Biochemist: The target is the UPF0235 protein K1000chlam4_01067 from Chlamydiota: MLRQTDQGIILSIKVIPKASQNKIVGWEEEFLKIRVAAPPDKGAANRELIRFLARELEIPQREVIILKGETSRKKEILLPTYIAQKIP

The starting binder is a nanobody: QVQLQESGGGLVQAGGSLTLSCAVSGLSEDTNTLGWFRQAPGKEREFVAAILTFLDLTYYTDSVKGRFTISRDNAKNTVFLQMNSLKPEDTAVYYCAANEKARVRGTGKPSGYDYWGQGTQVTVSS

Structure prediction before any mutation:
């Protein structure tokens, strides 16, 4: 689920680690499934997820914030409001 | 196998409105980027609007913001471009485009799209 709030845009995702490549797979209910090319190690998968999303949206990595689920496959990601306006 | 077919173009007076439609078939995934581009004579094909269906985000080039709206029907077989407050500068062939993968980078560039329609002429008279 992608929700707009006063603090930014919240994206609900489900991470699939140990993938051969980073890829946005599709929606499963309210979660956007994302394959991440990193081991399931807590820090490695999160860093690669942040790098991948930042590259896809053409925004700085520091603006991709894991709000919830840092150690879970199901995460909420905070993104800056301006991604709805900046053409990728 | 992927096919895009535009319709709804025509001649309209400045200040008028048109709705363009793009019939979409053969896309195998729910996670598509769908866009509209336009090309005036002697110019390069330029980005107009896009919808990232997998993020439910829409984008517009600056010159059409507030005047044009991209949308999609519930059956997800048709993409629309509602064009209001049309200007002579909007005169162009309008193309529907698609990428069947959930790719975000390149949304504003023709190279970001794998499939293209044949185009529909929009002519805005003074």
């Amino acid at each position: 689920m992608l929700r707009q709030t006063d603090q930014g845009i919240i994206l609900s995702i489900k991470v699939i680690p140990k993938a051969s490549q980073n890829k946005i797979v599709g929606w499963e209910e309210e979660f956007l499934k994302i394959r991440v090319a990193a081991p399931p190690d807590k820090g490695a998968a999160n860093r690669e997820l942040i790098r991948f999303l930042a590259r896809e949206l053409e925004i700085p990595q520091r603006e991709v914030i894991i709000l919830k689920g840092e150690t879970s496959r199901k995460k909420e990601i905070l993104l800056p409001t301006y991604i709805a306006q900046k053409i990728p | 196998q992927v096919q895009l077919q535009e319709s709804g173009g025509g001649l309209v007076q400045a200040g008028g409105s048109l709705t363009l439609s793009c019939a979409v078939s053969g896309l195998s995934e729910d996670t598509n980027t769908l866009g509209w581009f336009r090309q005036a004579p002697g110019k390069e094909r330029e980005f107009v609007a896009a919808i990232l269906t997998f993020l439910d985000l829409t984008y517009y080039t600056d010159s059409v913001k507030g005047r044009f709206t991209i949308s999609r029907d519930n059956a997800k077989n048709t993409v629309f471009l509602q064009m209001n407050s049309l200007k002579p500068e909007d005169t162009a062939v309008y193309y529907c485009a698609a990428n069947e993968k959930a790719r975000v980078r390149g949304t504003g560039k023709p190279s970001g799209y794998d499939y293209w329609g044949q185009g529909t002429q929009v002519t805005v008279s003074s």

Where do they meet?

Structural biologist: All structures and binding effects here are computed, not measured. Numbering runs sequentially along each chain, without an antibody scheme. In the binder's CDR2 loop, F54, L55 and L57 lie against the target's strands, around L2, L11, I24 and W27. Binder Y59 covers much of the target's tail, I83 to P88, and hydrogen-bonds to the I83 backbone. Framework F47 meets target I87, and V104 in CDR3 meets target P88. Each design is built on and compared with the best so far, the reference.

Biochemist: What does L57→F + Y59→F + R105→F + G106→W do to the binder?

Structural biologist: It scores far below the reference. Binder Y59 loses the hydroxyl that bonds to target I83, while CDR2 and CDR3 gain bulky rings. No reliable pose emerges, so the cause stays open.

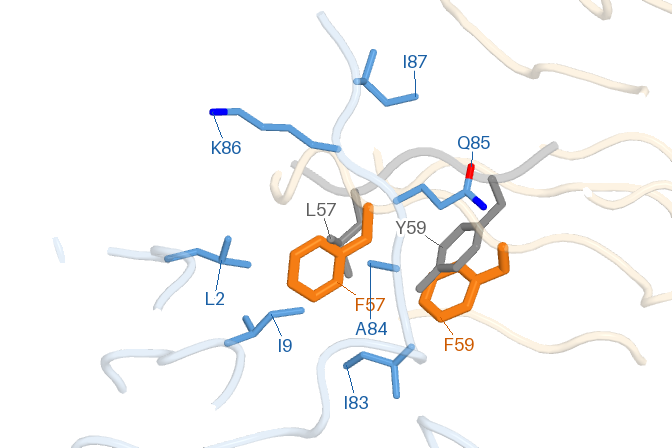
Y59→F and L57→F (old side chains gray, new orange) near target L2, I83 and I87 (blue). These views use one predicted model apiece and draw its polar contacts as dashes; only those that persist from model to model count as bonds in the text.

Biochemist: And Y59→K + R103→L + T107→S?

Structural biologist: This scores below the reference. A flexible, charged chain replaces the ring on the target's tail, while the CDR3 edits alter only glancing contacts. Losing the ring is a plausible cause, but the new placement is uncertain.

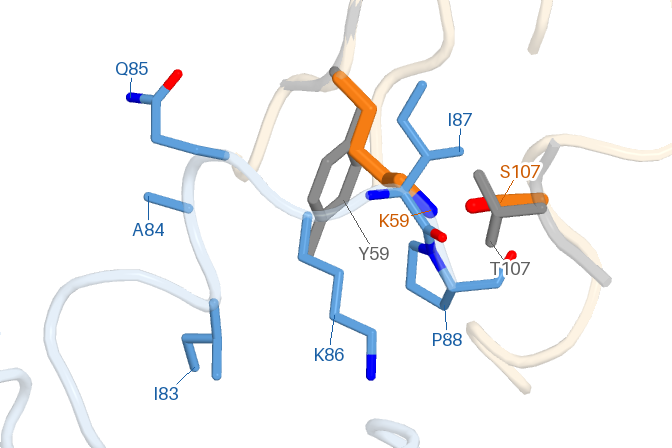
Y59→K and T107→S, laid onto the earlier pose beside target I83 to P88.

Biochemist: How about T58→I + R105→S + G108→D?

Structural biologist: It also scores below, with no dependable pose. Binder T58 has no lasting contact in the reference, and R105 and G108 only graze the target. Making CDR3 more negative may be unhelpful near target E56 and E58.

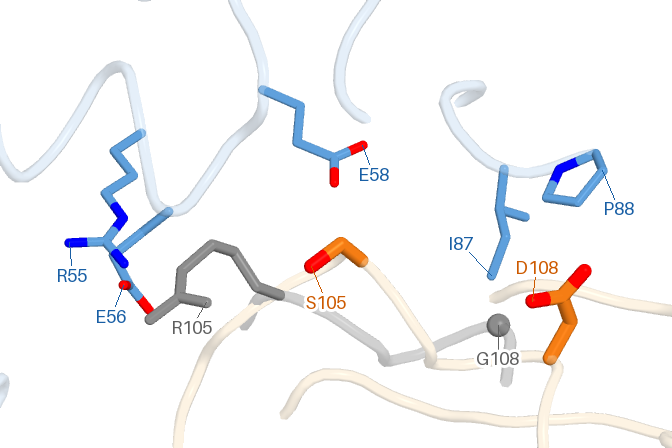
R105→S and G108→D near target E56, E58 and P88.

Biochemist: What about K101→R?

Structural biologist: It scores about level and is not kept. This CDR3 position goes from having no regular partner to a salt bridge with E56 on a target helix. Binder R105 gains packing against target E58, but binder Y59 loses target I87, perhaps offsetting the gains.

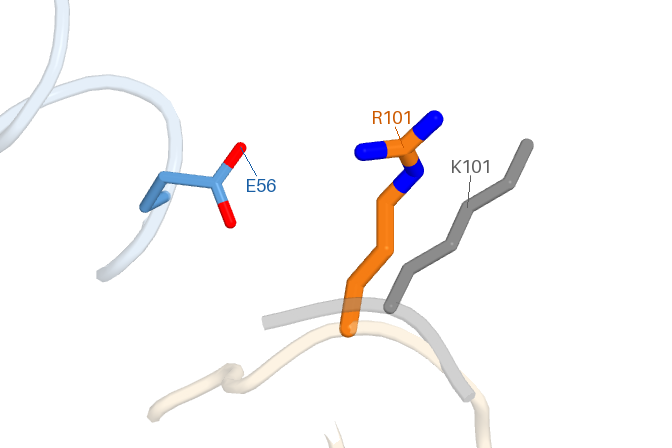
K101→R beside target E56.

Biochemist: And D30→N?

Structural biologist: Again it scores about level, so the reference stays. Removing this CDR1 charge takes the residue from no lasting contact to merely brushing target G26.

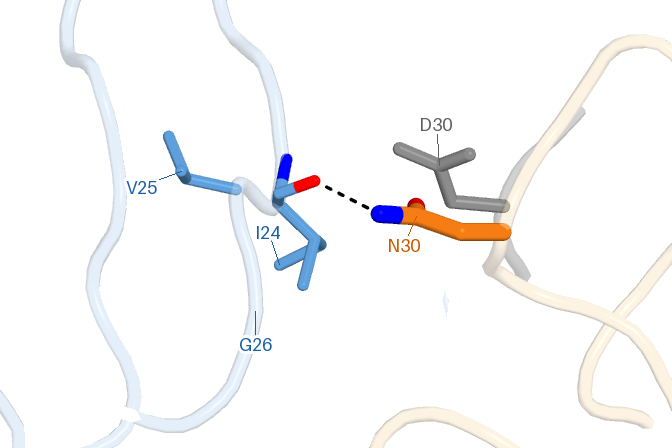
D30→N near target I24, V25 and G26.

Biochemist: How does R103→Y + R105→D + T107→I fare?

Structural biologist: That design scores far below the reference. The old residues only skim target E56, E58, I87 and P88, and the new ones cannot be placed reliably. Removing two arginines and adding an aspartate may set CDR3 against the target's glutamates.

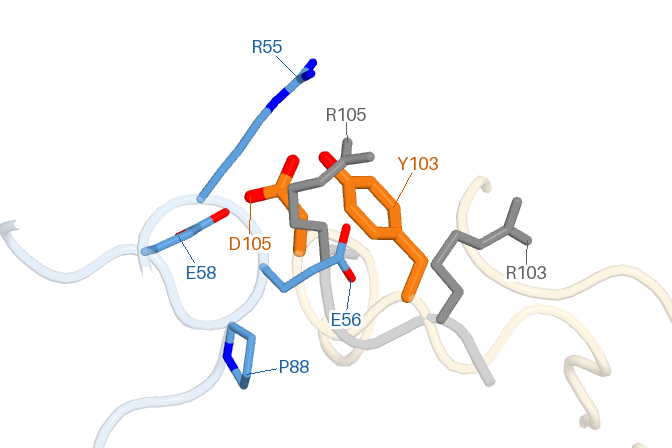
R105→D and R103→Y, laid onto the earlier pose near target R55, E56, E58 and P88.

Biochemist: What happens with D30→N + T31→Q + K101→R + K109→R?

Structural biologist: It scores above the reference and replaces it, carrying all four edits forward. None of the old residues holds a steady contact. Now R109 in CDR3 forms a salt bridge with target E58, Q31 in CDR1 grazes target G26 and W27, and binder R105 bonds backbone to backbone with target E56. Binder N30 and R101 have no stable partner. Arginine seems to suit this acidic patch, but no single edit can take the credit.

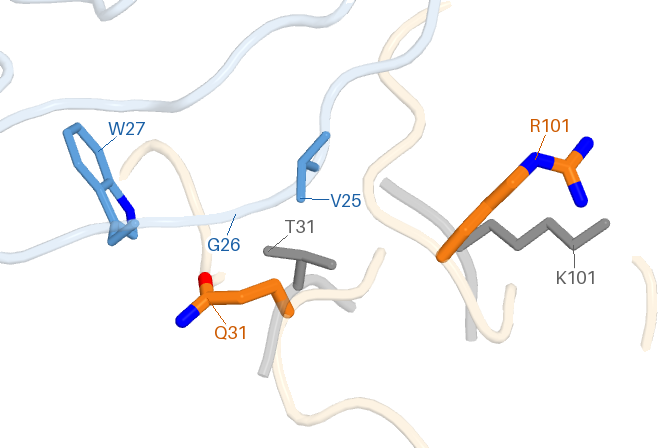
T31→Q and K101→R, shown with target V25, G26 and W27.

Biochemist: What comes of L55→M + L57→F + Y59→T + G108→Y?

Structural biologist: It scores far below. In the reference, binder L55 and L57 rest on target L2, binder Y59 covers the tail, and binder G108 makes a backbone hydrogen bond with target P88. The edits may disturb all these footholds, though the resulting pose is too uncertain to tell.

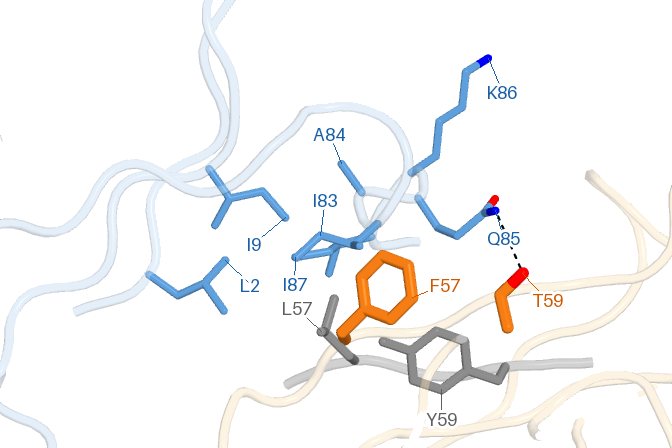
Y59→T and L57→F near target L2, I9 and I83 to I87.

Biochemist: And R105→G alone?

Structural biologist: This scores below the reference. The arginine packs against and hydrogen-bonds to target R55 and E56, despite sharing R55's charge. Glycine only brushes target E58 and P88, and binder Y59 loses some tail contacts. Those losses apparently outweigh relief from the repulsion and some new packing elsewhere.

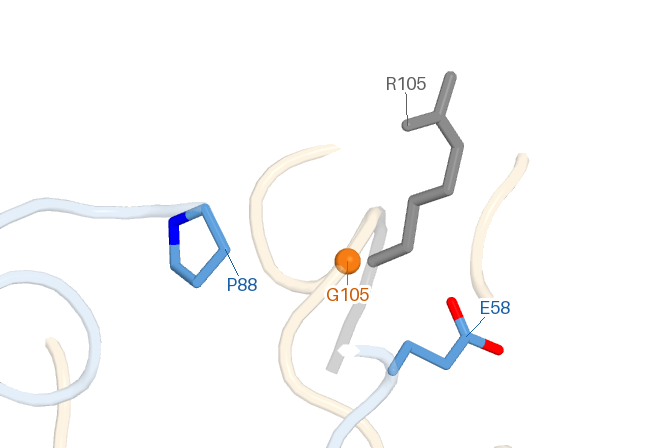
R105→G near target E58 and P88.

Biochemist: What about Y59→W + A102→L + V104→I + R105→H?

Structural biologist: The design scores far below. All four old residues touch the target: Y59 at the tail, A102 at I24, V104 at E56, L57 and P88, and R105 at the helix. Tryptophan lacks tyrosine's hydroxyl, and the added bulk may not fit, but there is no trustworthy pose to confirm either explanation.

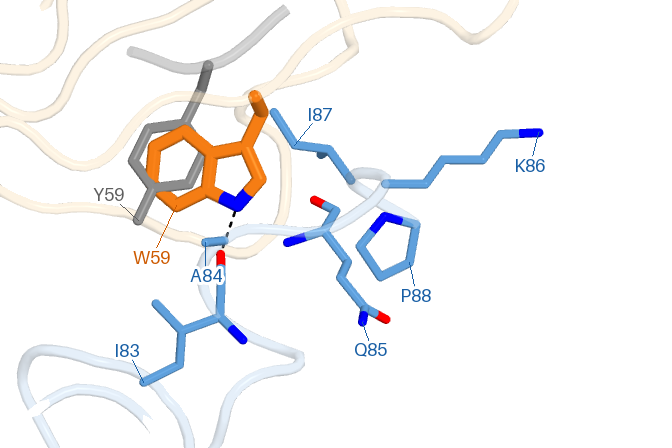
Y59→W beside target I83 to P88.

Biochemist: How does N32→S do?

Structural biologist: It scores below the reference, though neither side chain holds a target contact. The binder shifts, gaining some packing while its Y59 loses target K86 and P88. The asparagine may support the binder's own loop shape; direct contacts don't explain the result.

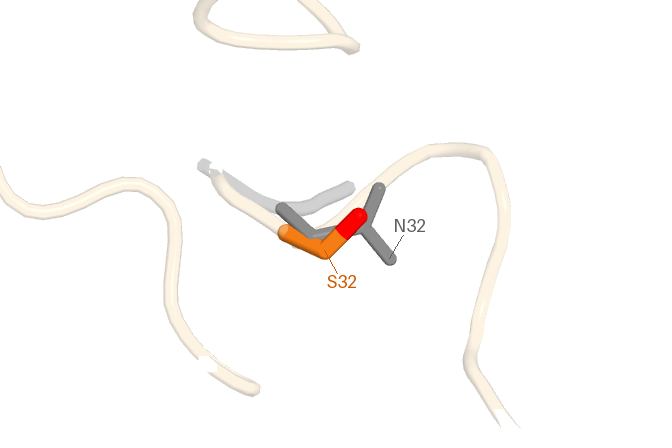
N32→S, with no target residue close enough to draw.

Biochemist: And N30→S + Q31→N + V104→L + R109→K?

Structural biologist: This too scores below. CDR1 gains hydrogen bonds, from S30 to the backbone of target I24 and V25, and from N31 to target E56. However, binder L104 lacks valine's contacts with E56, and K109 loses the salt bridge to target E58. The CDR3 losses may outweigh the CDR1 gains.

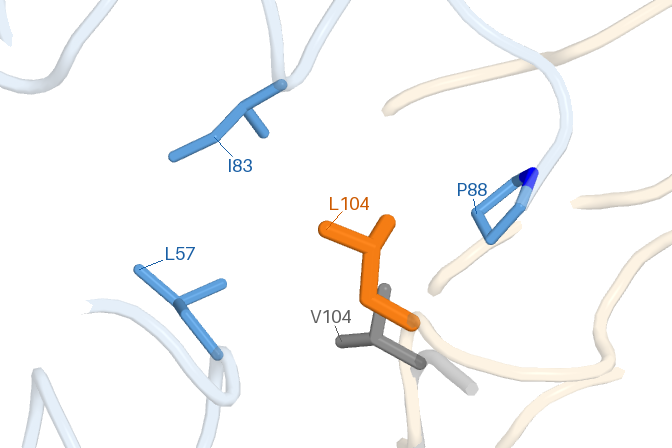
V104→L near target L57, I83 and P88.

Biochemist: What does L52→I + V104→Y + T107→A give?

Structural biologist: It scores far above and becomes the reference. Where valine touches target E56, L57 and P88, binder Y104 nestles among target L57, Y82, I83, K86, I87 and P88, hydrogen-bonding to the backbones of L57, Y82 and K86. A ring with a polar tip seems well matched to this largely hydrophobic pocket. Binder A107 trades target P88 for I87, and binder I52 just reaches target L57. The pose also shifts, letting binder Q31 bond to target I24 and E56, so the gain belongs to the edits together.

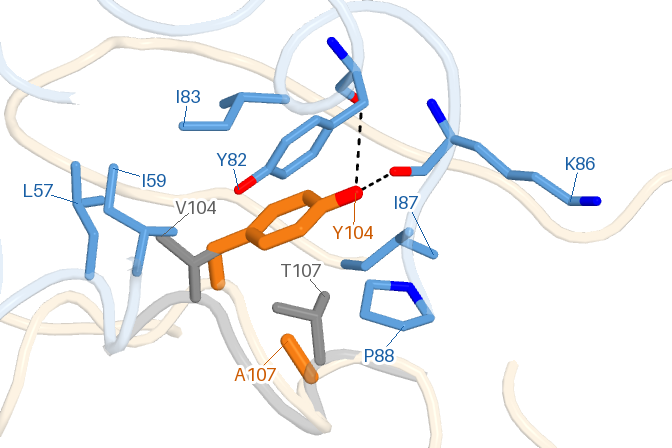
V104→Y and T107→A among target L57, Y82, I83, K86, I87 and P88.

Biochemist: What about Y59→G?

Structural biologist: It scores far below the reference. The tyrosine bonds to the backbone of target I83 and lies against K86 and I87, whereas glycine scarcely reaches I87. As a lone edit, this shows that the side chain matters to predicted binding, without separating ring from hydroxyl.

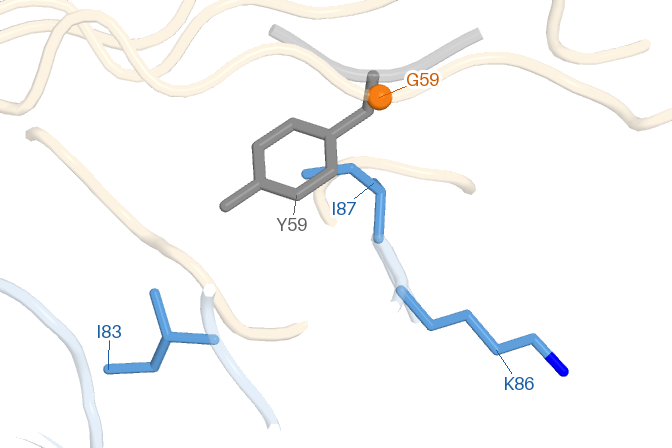
Y59→G beside target I83, K86 and I87.

Biochemist: And Y104→F?

Structural biologist: That scores below. The ring still sits against target Y82, I83, I87 and P88, but the hydrogen bonds to the Y82 and K86 backbones disappear, and binder Q31 loses target E56. Only the hydroxyl is removed, which suggests that it anchors the ring in the pocket.

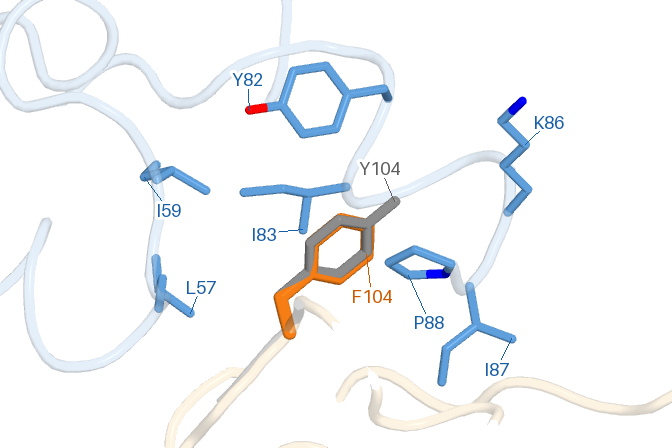
Y104→F among target L57, Y82, I83, K86 and P88.

Biochemist: How about A102→I + Y104→G + R105→N + A107→W?

Structural biologist: It scores far below, and no settled pose is found. The pocket-filling ring goes, along with the arginine against target E58, while bulky residues replace the alanines at target E56 and I87. An empty pocket and crowding could both contribute.

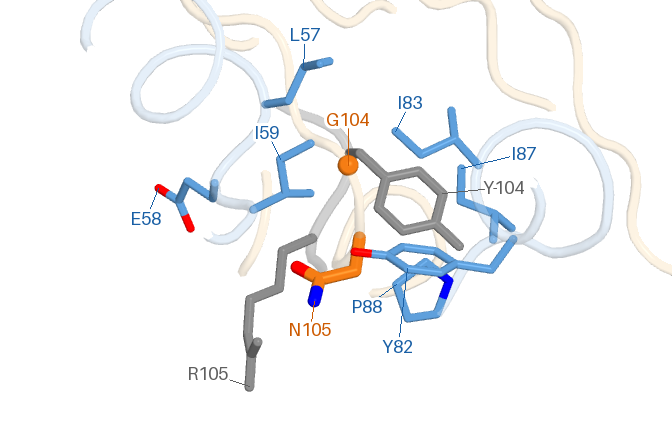
Y104→G and R105→N, laid onto the earlier pose near target L57, E58, Y82 and I87.

Biochemist: What happens with N30→M?

Structural biologist: This scores above the reference and takes its place. Asparagine only skims target I24, V25 and G26, while methionine packs against I24 and G26. Its longer, nonpolar chain probably suits that strand surface. Elsewhere, binder A102 gains packing with target E56, and binder R105 loses it with target E58.

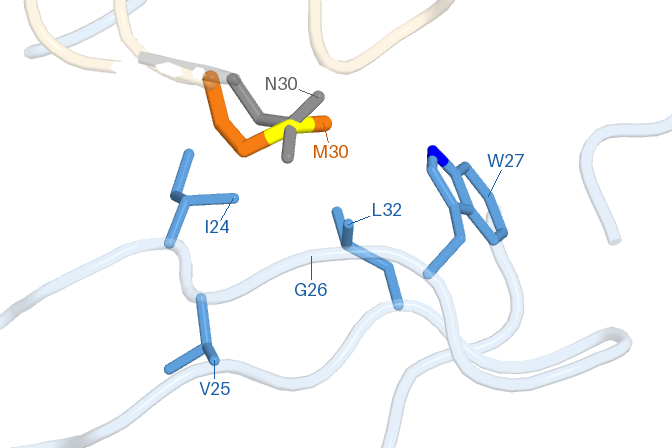
N30→M beside target I24, V25, G26, W27 and L32.

Biochemist: And Q31→Y?

Structural biologist: It scores far below. Glutamine links the target's strand and helix through hydrogen bonds to the I24 backbone and E56. Tyrosine makes neither bond and rests on target G26, while binder M30 loses its packing. The ring appears to displace its neighbour as well as break the link.

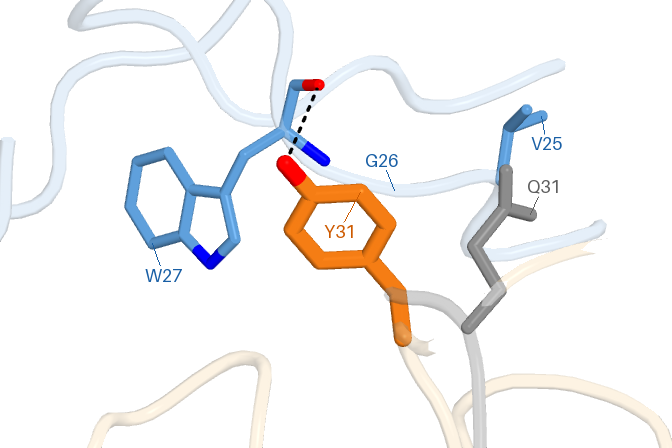
Q31→Y near target V25, G26 and W27.

Biochemist: What does Y59→R + R101→T + A102→Y + A107→S do?

Structural biologist: The design scores far below the reference. It removes binder Y59's ring from the tail and the charge with which binder R101 pairs with target E58. It also alters the alanines against target E56 and I87. Any of these could matter, as the new arrangement is unresolved.

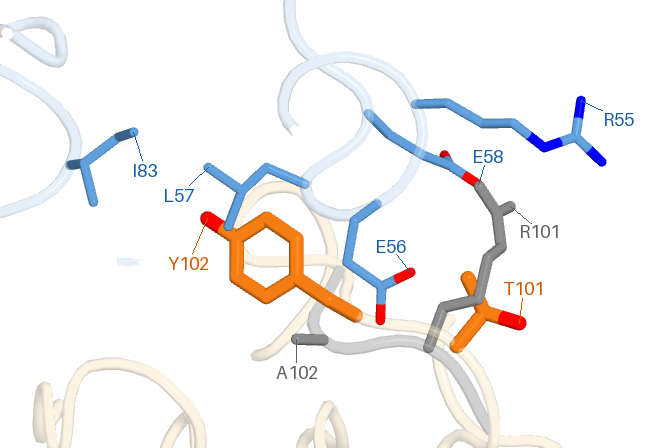
A102→Y and R101→T, laid onto the earlier pose near target R55, E56, L57 and E58.

Biochemist: Which design is best overall?

Structural biologist: The one carrying D30→M + T31→Q + L52→I + K101→R + V104→Y + T107→A + K109→R scores far above the start and has a confidently predicted interface: QVQLQESGGGLVQAGGSLTLSCAVSGLSEMQNTLGWFRQAPGKEREFVAAIITFLDLTYYTDSVKGRFTISRDNAKNTVFLQMNSLKPEDTAVYYCAANERARYRGAGRPSGYDYWGQGTQVTVSS

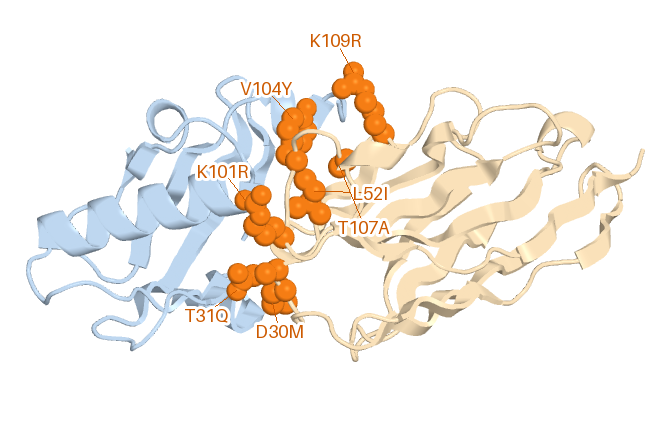
The final complex, with the target pale blue, the binder pale orange and side chains that differ from the start as orange spheres.

Biochemist: So what does this target want from a binder?

Structural biologist: The predictions favor tyrosines at binder positions 59 and 104, each packing against the target's tail and hydrogen-bonding to its backbone. They favor nonpolar side chains at binder M30, F54, L55 and L57 over the target's strands, and at F47 against target I87. A slender amide at binder Q31 joins target I24 to E56. In CDR3, R101 and R103 form salt bridges with target E58, while small A102, A107 and G108 sit close to the surface.

They disfavor stripping binder Y59 or R105 to glycine, removing Y104's hydroxyl, putting tyrosine at 31, or shortening N32 to serine. Making CDR3 more acidic or enlarging its small residues also looks unfavorable, though that evidence comes only from combined edits.